Tuning a helical minibinder against a Lichtheimia DUF1763 protein

The target, a DUF1763-domain-containing protein from Lichtheimia (possibly just one domain of it): MASFTQSYRTFLKAGYAAVGHRAKDKQAIRDRIRSRFEHGDMADPVKSENTLRMLIDASHYRGMERAVVRNICRLYALEKEYAIRPPFYNRKLRPEIKHLHDHAYDDIHLLVQMLNKEMNLCL

The starting binder, 75 residues long: MSREEFLKKLAKRMMILRILATDGIIQIAKKGYDREEIREKVVERYKLSESEQEVLDEELDKIEKYLKEGKEEEQ

Folding the sequences together gives this model.
Amino acid sequence: MASFTQSYRTFLKAGYAAVGHRAKDKQAIRDRIRSRFEHGDMADPVKSENTLRMLIDASHYRGMERAVVRNICRLYALEKEYAIRPPFYNRKLRPEIKHLHDHAYDDIHLLVQMLNKEMNLCL
Amino acid sequence: MSREEFLKKLAKRMMILRILATDGIIQIAKKGYDREEIREKVVERYKLSESEQEVLDEELDKIEKYLKEGKEEEQ
Repeated sequence: MASFTQSYRTFLKAGYAAVGHRAKDKQAIRDRIRSRFEHGDMADPVKSENTLRMLIDASHYRGMERAVVRNICRLYALEKEYAIRPPFYNRKLRPEIKHLHDHAYDDIHLLVQMLNKEMNLCL
Repeated sequence: MSREEFLKKLAKRMMILRILATDGIIQIAKKGYDREEIREKVVERYKLSESEQEVLDEELDKIEKYLKEGKEEEQ
């Protein structure tokens, strides 16, 4: 418990620093870190350490790690928001637009899988 | 490819996906799909580099595929 809680807090601090102070971004990174801990994904010590390192690098440097982490969080937040409230106030979406919207986030999930595999992460 | 090059490509594609998930879909819903109009607006608004424009074109190809699939499902 203490080790789990201490590790979780360490990841949250790094994640918040990586995404900055926007509430939606902070909520997205918190939800993602929480999910990874709850599903046991952080049990792999190599993936866990690599993931923490990437968050720390994203927090310290304006570089590709920061860009990737922030875009993941932004897209995840958009996907969650639009699942609850679609981006159009008019609910008479044409079927082709609804289909496009339903698939708009498939590629981000695939890209995250590629990132995790290539860099041995659990983001 | 190098670690840095991989991350650079990934960041670029994720940025394009974010733009299309917001500005792109909204414009298509309001004005219909016009590839050149969308392309011009996105390139100018976000000052996309040539390499970013290549990624945009790949993603626009995917959008056209999804729109066609959605029309076929109407039948």

The site was mostly helical. The binder's first helix ran from a hydrophobic patch on the target (Met64, Val68, Leu111, Leu115, Met119), past Asn71, Arg74 and Leu75, to Phe88 in a loop. Its third helix lay along the target's Pro95 to Asp107. All structures and binding effects here were computed, not measured, and may be mistaken. Each round made swaps in the parent, the best design up to that point.

Round 1, Arg18Tyr + Val42Ile, was predicted to improve binding and became the parent. The binder's Arg18 had hydrogen-bonded to the target's Asn71 but sat near the like-charged Arg74. Tyrosine gave up that bond, removed the repulsion and lay against the target's Arg74, Leu75 and Leu78. Elsewhere, the binder's Arg3 gained a salt bridge to the target's Glu65. Position 42 made no lasting target contact, so tyrosine was the likelier contributor.

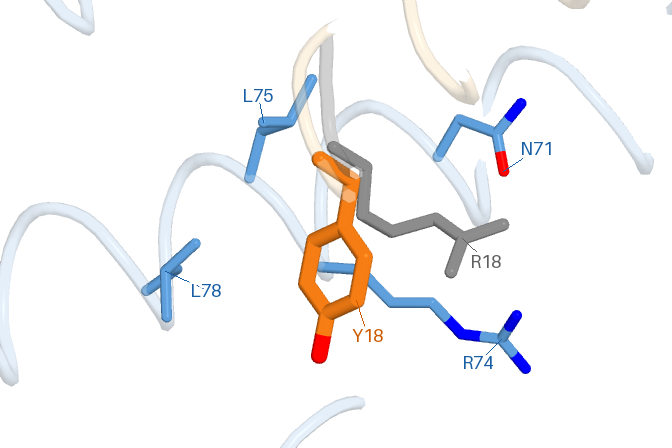
Arg18Tyr beside the target's Asn71, Arg74, Leu75 and Leu78, with the old side chain gray, the new one orange and target residues blue. The close-ups each come from a single predicted structure, whose polar contacts are dashed; the text goes by what most predictions agree on, which may be fewer bonds.

In round 2, Arg3Met + Ala21Lys was predicted to impair binding, and the parent stayed. Methionine still touched the target's Met119 but could not form the salt bridge to Glu65. Lys21 met the target's Ala104 instead of Tyr105, bringing a charge into largely nonpolar surroundings. Either could have been costly.

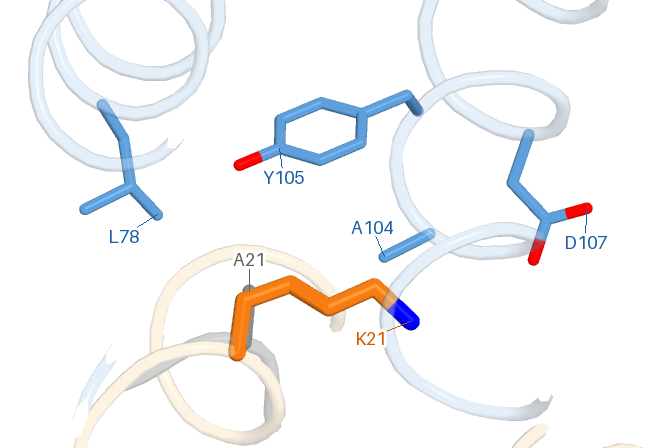
Ala21Lys with the target's Leu78, Ala104, Tyr105 and Asp107.

Ala21Leu + Glu74His, in round 3, left predicted binding about the same and was not kept. Leucine reached the target's Leu78, Ala104 and Ile108, while histidine removed a negative charge near its Glu96. However, the binder's Lys62 lost a salt bridge to the target's Asp107, so gains and losses may have cancelled.

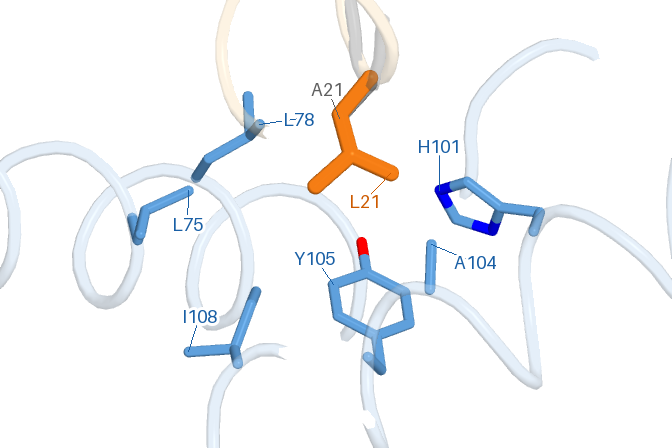
Ala21Leu among the target's Leu78, Ala104, Tyr105 and Ile108.

Round 4 tried Thr22Ile + Lys71Trp, which was predicted to destabilize the complex severely and was dropped. The binder's Thr22 had rested on the target's Leu78, and its Lys71 against the target's Glu96. Replacing lysine with a bulky, uncharged ring may have suited that acidic neighbor poorly, but the variant could not be placed reliably, leaving the cause open.

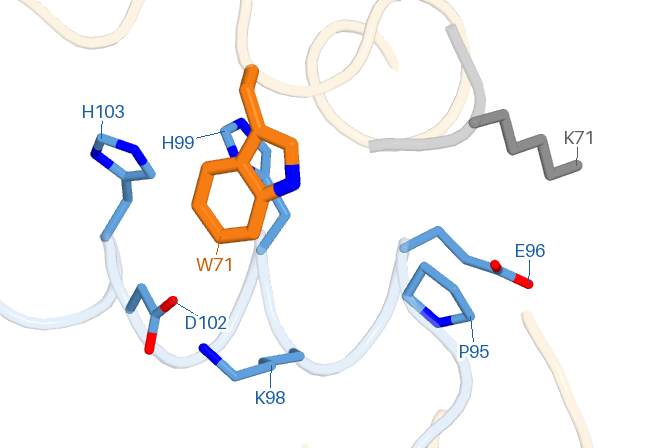
Lys71Trp, laid onto the parent's pose, near the target's Pro95, Glu96 and His99.

With Met14Gln + Ile25Phe, round 5 was predicted to stabilize the complex and supplied the next parent. Met14 had nestled among the target's Val68, Asn71, Ile72, Leu75, Ile108 and Leu111. Glutamine touched less of that surface, but its amide hydrogen-bonded to Asn71 and the backbone of Val68. Phe25 kept isoleucine's contacts with the target's Phe88 and Leu100 and added Ala104. Both the new bonds and the broader ring may have helped.

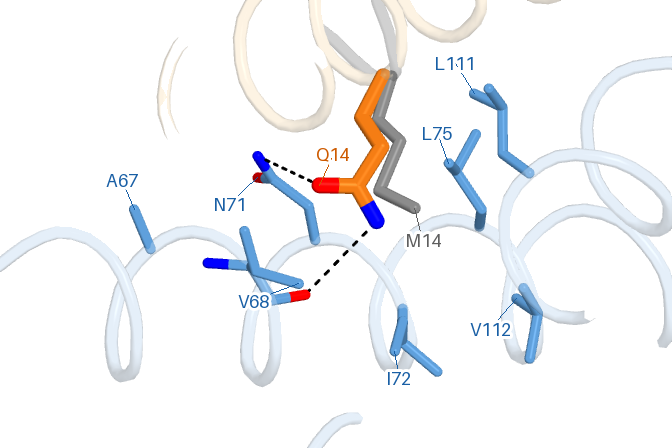
Met14Gln with the target's Val68, Asn71, Ile72 and Leu75.

Round 6, Arg3Lys + Ala29Glu, was predicted to impair binding sharply and was discarded. The binder shifted on the target. Despite keeping the positive charge, Lys3 lost the salt bridge to the target's Glu65, perhaps lacking arginine's reach and broad charged tip. Position 29 moved from the target's Phe88 to Arg94 and Ile97.

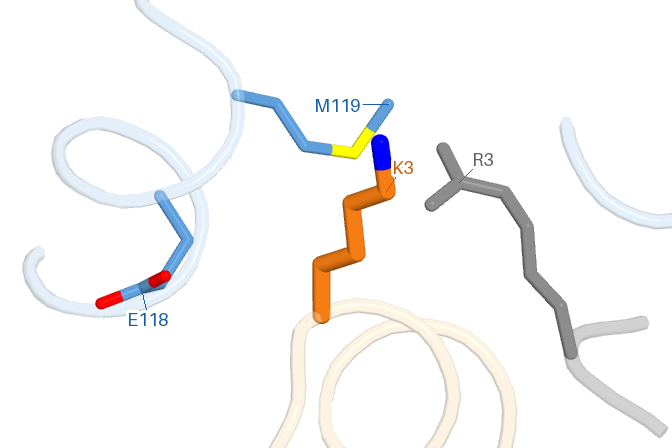
Arg3Lys near the target's Glu118 and Met119, with the old binder laid onto the new pose.

Leu17Tyr + Glu74Asp followed in round 7 and was predicted to destabilize the complex, so the parent stood. Leu17 had touched the target's Asp107, Ile108 and Leu111. Tyrosine kept Ile108 but turned toward Leu75, Ala104 and Tyr105, hydrogen-bonding to the Ala104 backbone. The binder's Asp74 stayed on the target's Pro95, clear of Glu96. These apparently favorable contacts did not explain the decline.

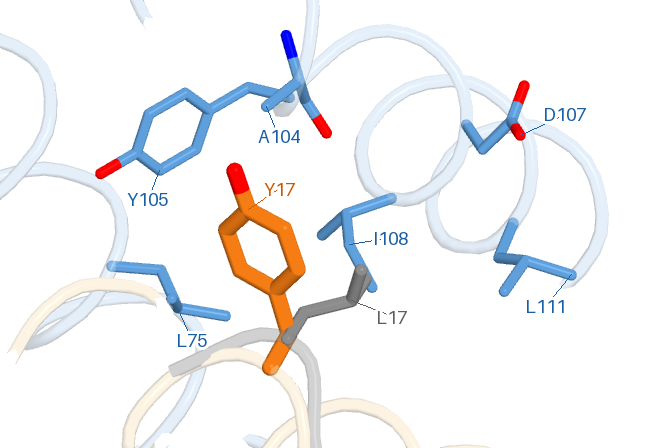
Leu17Tyr among the target's Leu75, Ala104, Tyr105 and Ile108.

In round 8, Ala29Gln + Lys30Arg was predicted to impair binding greatly and was set aside. Glutamine left the target's Phe88 for Tyr89 and Ile97, and Arg30 found no steady partner where lysine had grazed the target's Arg91. The binder's Gln14 also lost its bond to the target's Val68 backbone. Together with round 6, this suggested that long polar side chains fitted position 29 poorly.

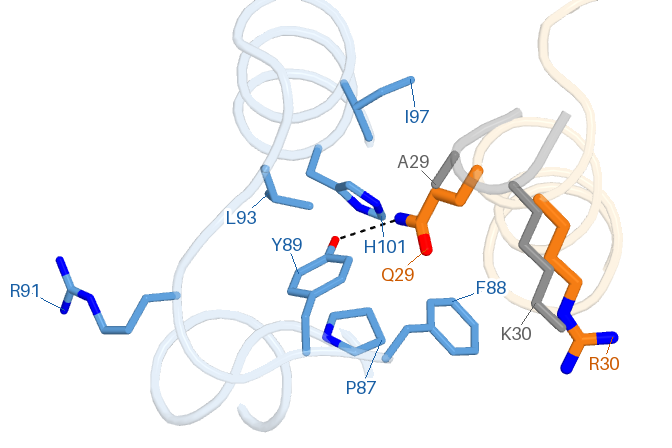
Ala29Gln + Lys30Arg near the target's Phe88, Tyr89, Arg91 and Ile97.

Round 9 brought Arg13Pro + Leu67Glu, predicted to destabilize the complex heavily and not retained. Position 13 lost the target's Leu111, and proline in mid-helix tends to cause a kink. Leu67 had covered the target's Glu96, Ile97 and Leu100, whereas glutamate formed a salt bridge with Arg94 as the binder shifted. The new charge pair apparently could not make up for the disruption.

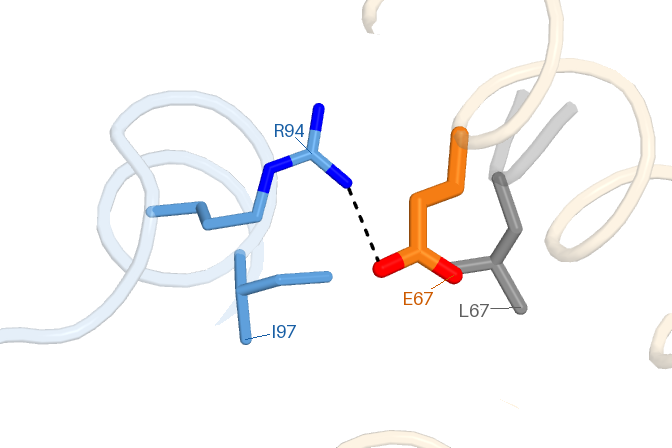
Leu67Glu with the target's Arg94 and Ile97, the old binder laid onto the new pose.

Tyr66Trp + Leu67Phe, in round 10, was predicted to impair binding, leaving the parent in place. Trp66 kept the target's Leu100 and His103 but lost His99, and Phe67 kept Glu96 but lost Ile97 and Leu100. The larger side chains covered less of the target, probably because their shapes matched this helix less well.

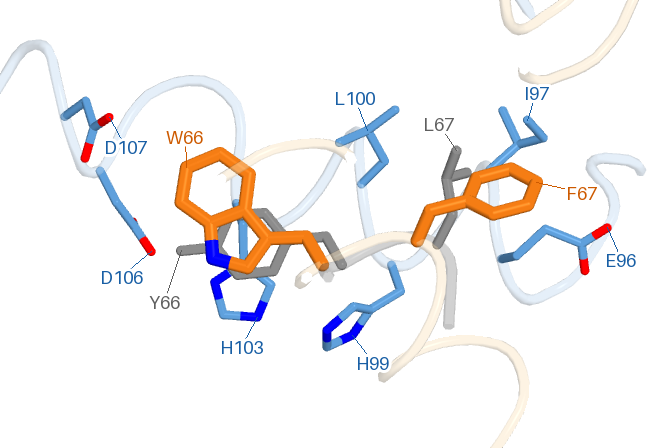
Tyr66Trp + Leu67Phe along the target's Glu96, Ile97, His99, Leu100 and His103.

For round 11, Gln14His + Ile26Gln was predicted to destabilize the complex greatly and went no further. Histidine touched the target's Asn71, Ile72, Leu75 and Ile108 but made neither of glutamine's hydrogen bonds, perhaps because a rigid ring could not adopt the same geometry. Gln26 still met the target's Phe88, now with a polar side chain.

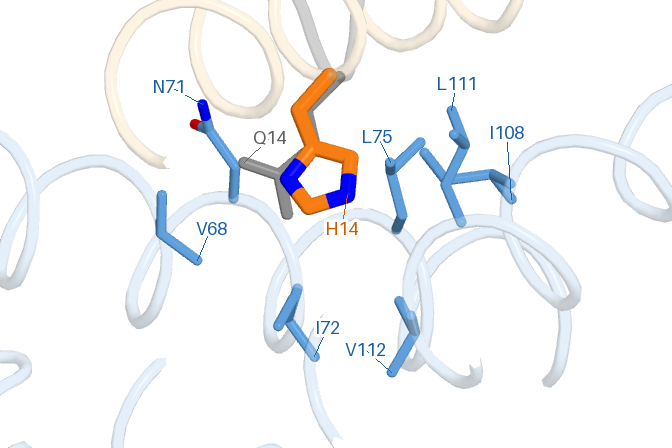
Gln14His among the target's Val68, Asn71, Ile72, Leu75 and Ile108.

Round 12, Arg3Gln + Glu69Asp, was predicted to impair binding severely and was rejected. No trustworthy binding arrangement emerged. Neutral glutamine could not replace Arg3's salt bridge to the target's Glu65, and the shorter aspartate may have fallen short of the target's His99, to which Glu69 had hydrogen-bonded.

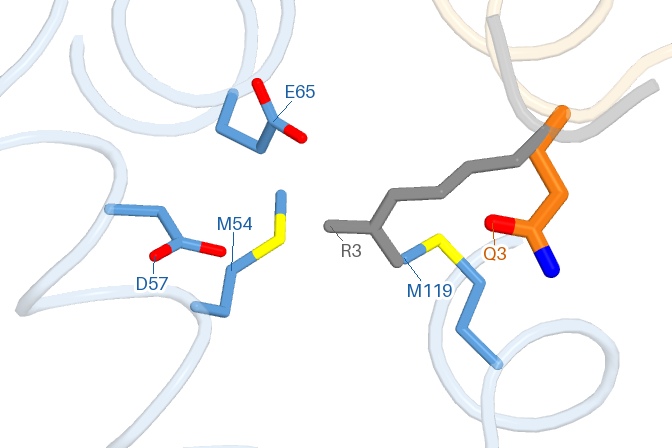
Arg3Gln, laid onto the parent's pose, near the target's Asp57, Glu65 and Met119.

In round 13, Leu10Val + Ile26Pro was predicted to improve binding and took over as the parent. Valine kept the target's Val68 and exchanged Leu115 for Leu111. Proline gave up isoleucine's contact with the target's Phe88, but nearby the binder's Phe25 gained a backbone hydrogen bond with the target's His101, which the binder's Ile28 now also touched. Proline may have reshaped this end of the helix, though its effect could not be separated from valine's.

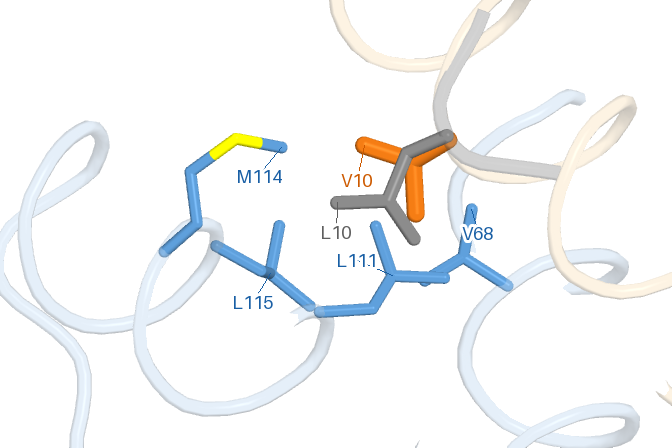
Leu10Val with the target's Val68, Leu111, Met114 and Leu115.

Round 14 paired Ala21Leu + Glu73Leu, with little predicted effect on binding, and the parent remained. Leu21 settled against the target's Leu78, Ala104 and Tyr105, where alanine had made only glancing contact, and Leu73 leaned on the target's His99. The binder's Ile28 lost the target's His101, possibly offsetting the added surface.

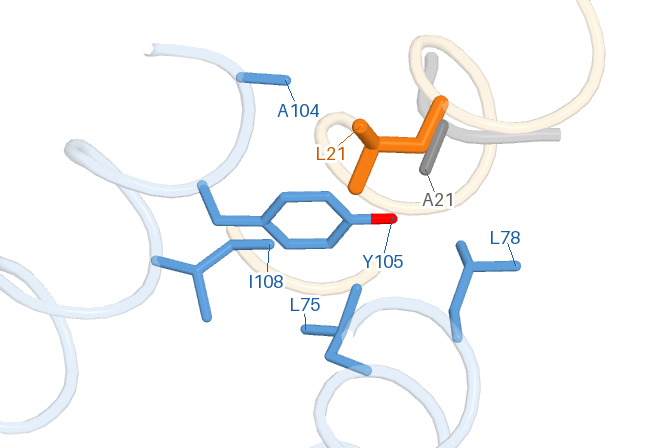
Ala21Leu beside the target's Leu78, Ala104 and Tyr105.

Leu7Phe + Tyr18Asp, in round 15, was predicted to destabilize the complex drastically and was abandoned. Phenylalanine lost the target's Glu65 but added Met54 and Leu115. Asp18 only brushed the target's Leu75 and Leu78, and formed no salt bridge with Arg74. Losing tyrosine's broad ring was a plausible cause, although Phe7 may have contributed.

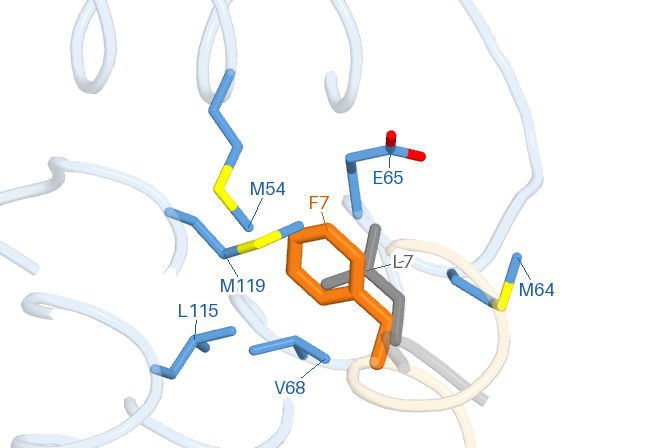
Leu7Phe among the target's Met54, Met64, Val68, Leu115 and Met119.

Round 16 tested Leu17Tyr + Gly70Ala, which was predicted to impair binding and was not carried forward. Tyrosine added the target's Leu75 and Leu111 to Asp107 and Ile108, and alanine closed in on its Glu96 and His99. Meanwhile, the binder's Phe25 lost its hydrogen bond to the target's His101 and its Tyr66 slipped off the target's His99, suggesting that the extra bulk disturbed the fit elsewhere.

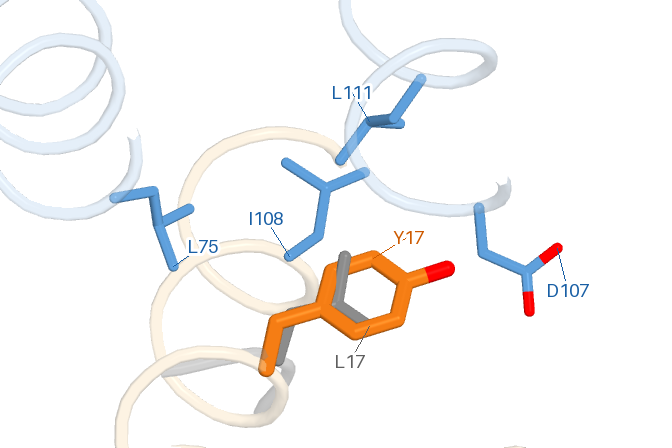
Leu17Tyr with the target's Leu75, Asp107, Ile108 and Leu111.

In round 17, Ala21Leu + Gly70Ala left the complex's predicted stability essentially unchanged, and the parent held. Leucine contacted the target's Leu78, His101, Ala104 and Tyr105, while Ala70 again met Glu96 and His99. Phe25's bond to the target's His101 was lost here too, so that loss alone seemed insufficient to explain round 16.

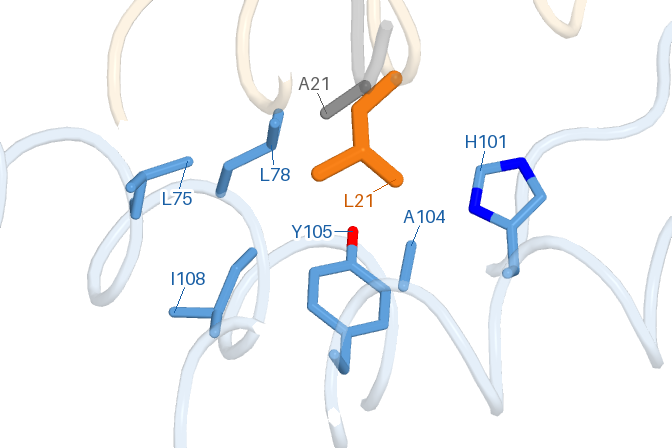
Ala21Leu among the target's Leu78, His101, Ala104 and Tyr105.

Round 18, Leu7Val + Gln14Gly, was predicted to destabilize the complex and was dropped. The shorter valine no longer reached the target's Val68. Glycine, with no side chain, lost the hydrogen bonds to the target's Asn71 and Val68, and the binder's Arg3 lost its salt bridge to the target's Glu65. Trimming both positions probably left this end poorly anchored.

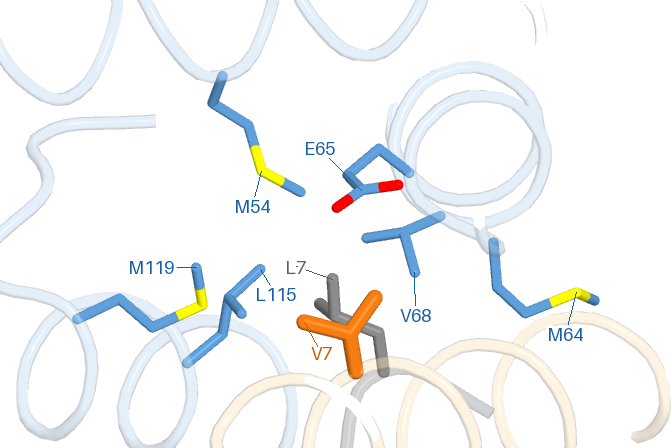
Leu7Val near the target's Met64, Glu65, Val68 and Met119.

Leu17Tyr + Ala21Leu, in round 19, made no appreciable difference to predicted binding and was not adopted. Tyr17 added the target's Leu111, Leu21 rested on its Leu78 and Tyr105, and the binder's Ile28 lost the target's His101. Tyrosine at 17 therefore seemed tolerable in this company, though it brought no evident gain.

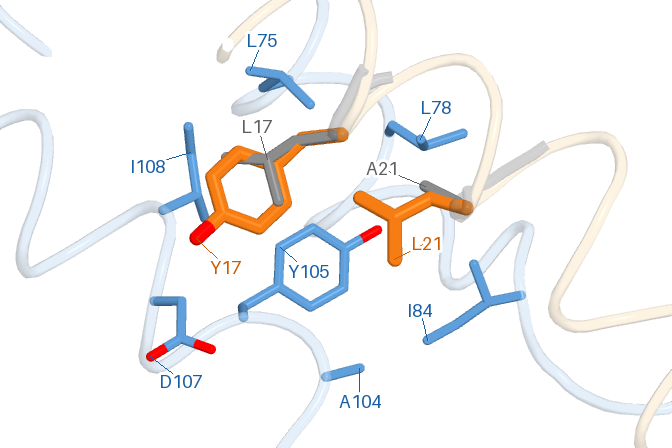
Leu17Tyr + Ala21Leu with the target's Leu78, Tyr105, Asp107 and Ile108.

The best design overall came from round 13 and carried Leu10Val + Met14Gln + Arg18Tyr + Ile25Phe + Ile26Pro + Val42Ile. It was predicted to bind far better than the start, with a confidently modelled interface.

Its sequence: MSREEFLKKVAKRQMILYILATDGFPQIAKKGYDREEIREKIVERYKLSESEQEVLDEELDKIEKYLKEGKEEEQ

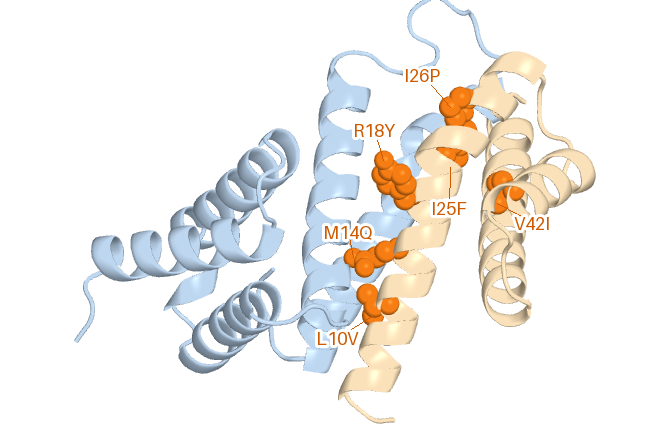
The whole final complex, with the target pale blue, the binder pale orange and side chains that differ from the start as orange spheres.

Because swaps came in pairs, the lessons for single positions remained inferences. On the binder's first helix, the predictions favored Phe6, Leu7 and Val10 over the target's hydrophobic patch, with Arg3 bridging to the target's Glu65. They favored glutamine at binder position 14 to hydrogen-bond with the target's Asn71 and Val68 backbone, and an uncharged aromatic ring at 18 across its Arg74, Leu75 and Leu78. Further along, they favored the binder's Phe25, followed by Pro26, against the target's Leu100, His101 and Ala104. On the third helix, they favored keeping Tyr66, Leu67 and Glu69 against the target's stretch from Glu96 to His103.

The predictions went against designs that replaced the binder's Arg3, put histidine or glycine at 14, placed charges at 18, 21 or 67, lengthened 29 with a polar side chain, or introduced proline at 13. Extra bulk at 17, 21, 66, 67 or 71 never came with a predicted gain. What they favored was well-matched shape and well-placed polar bonds, more than added contact area.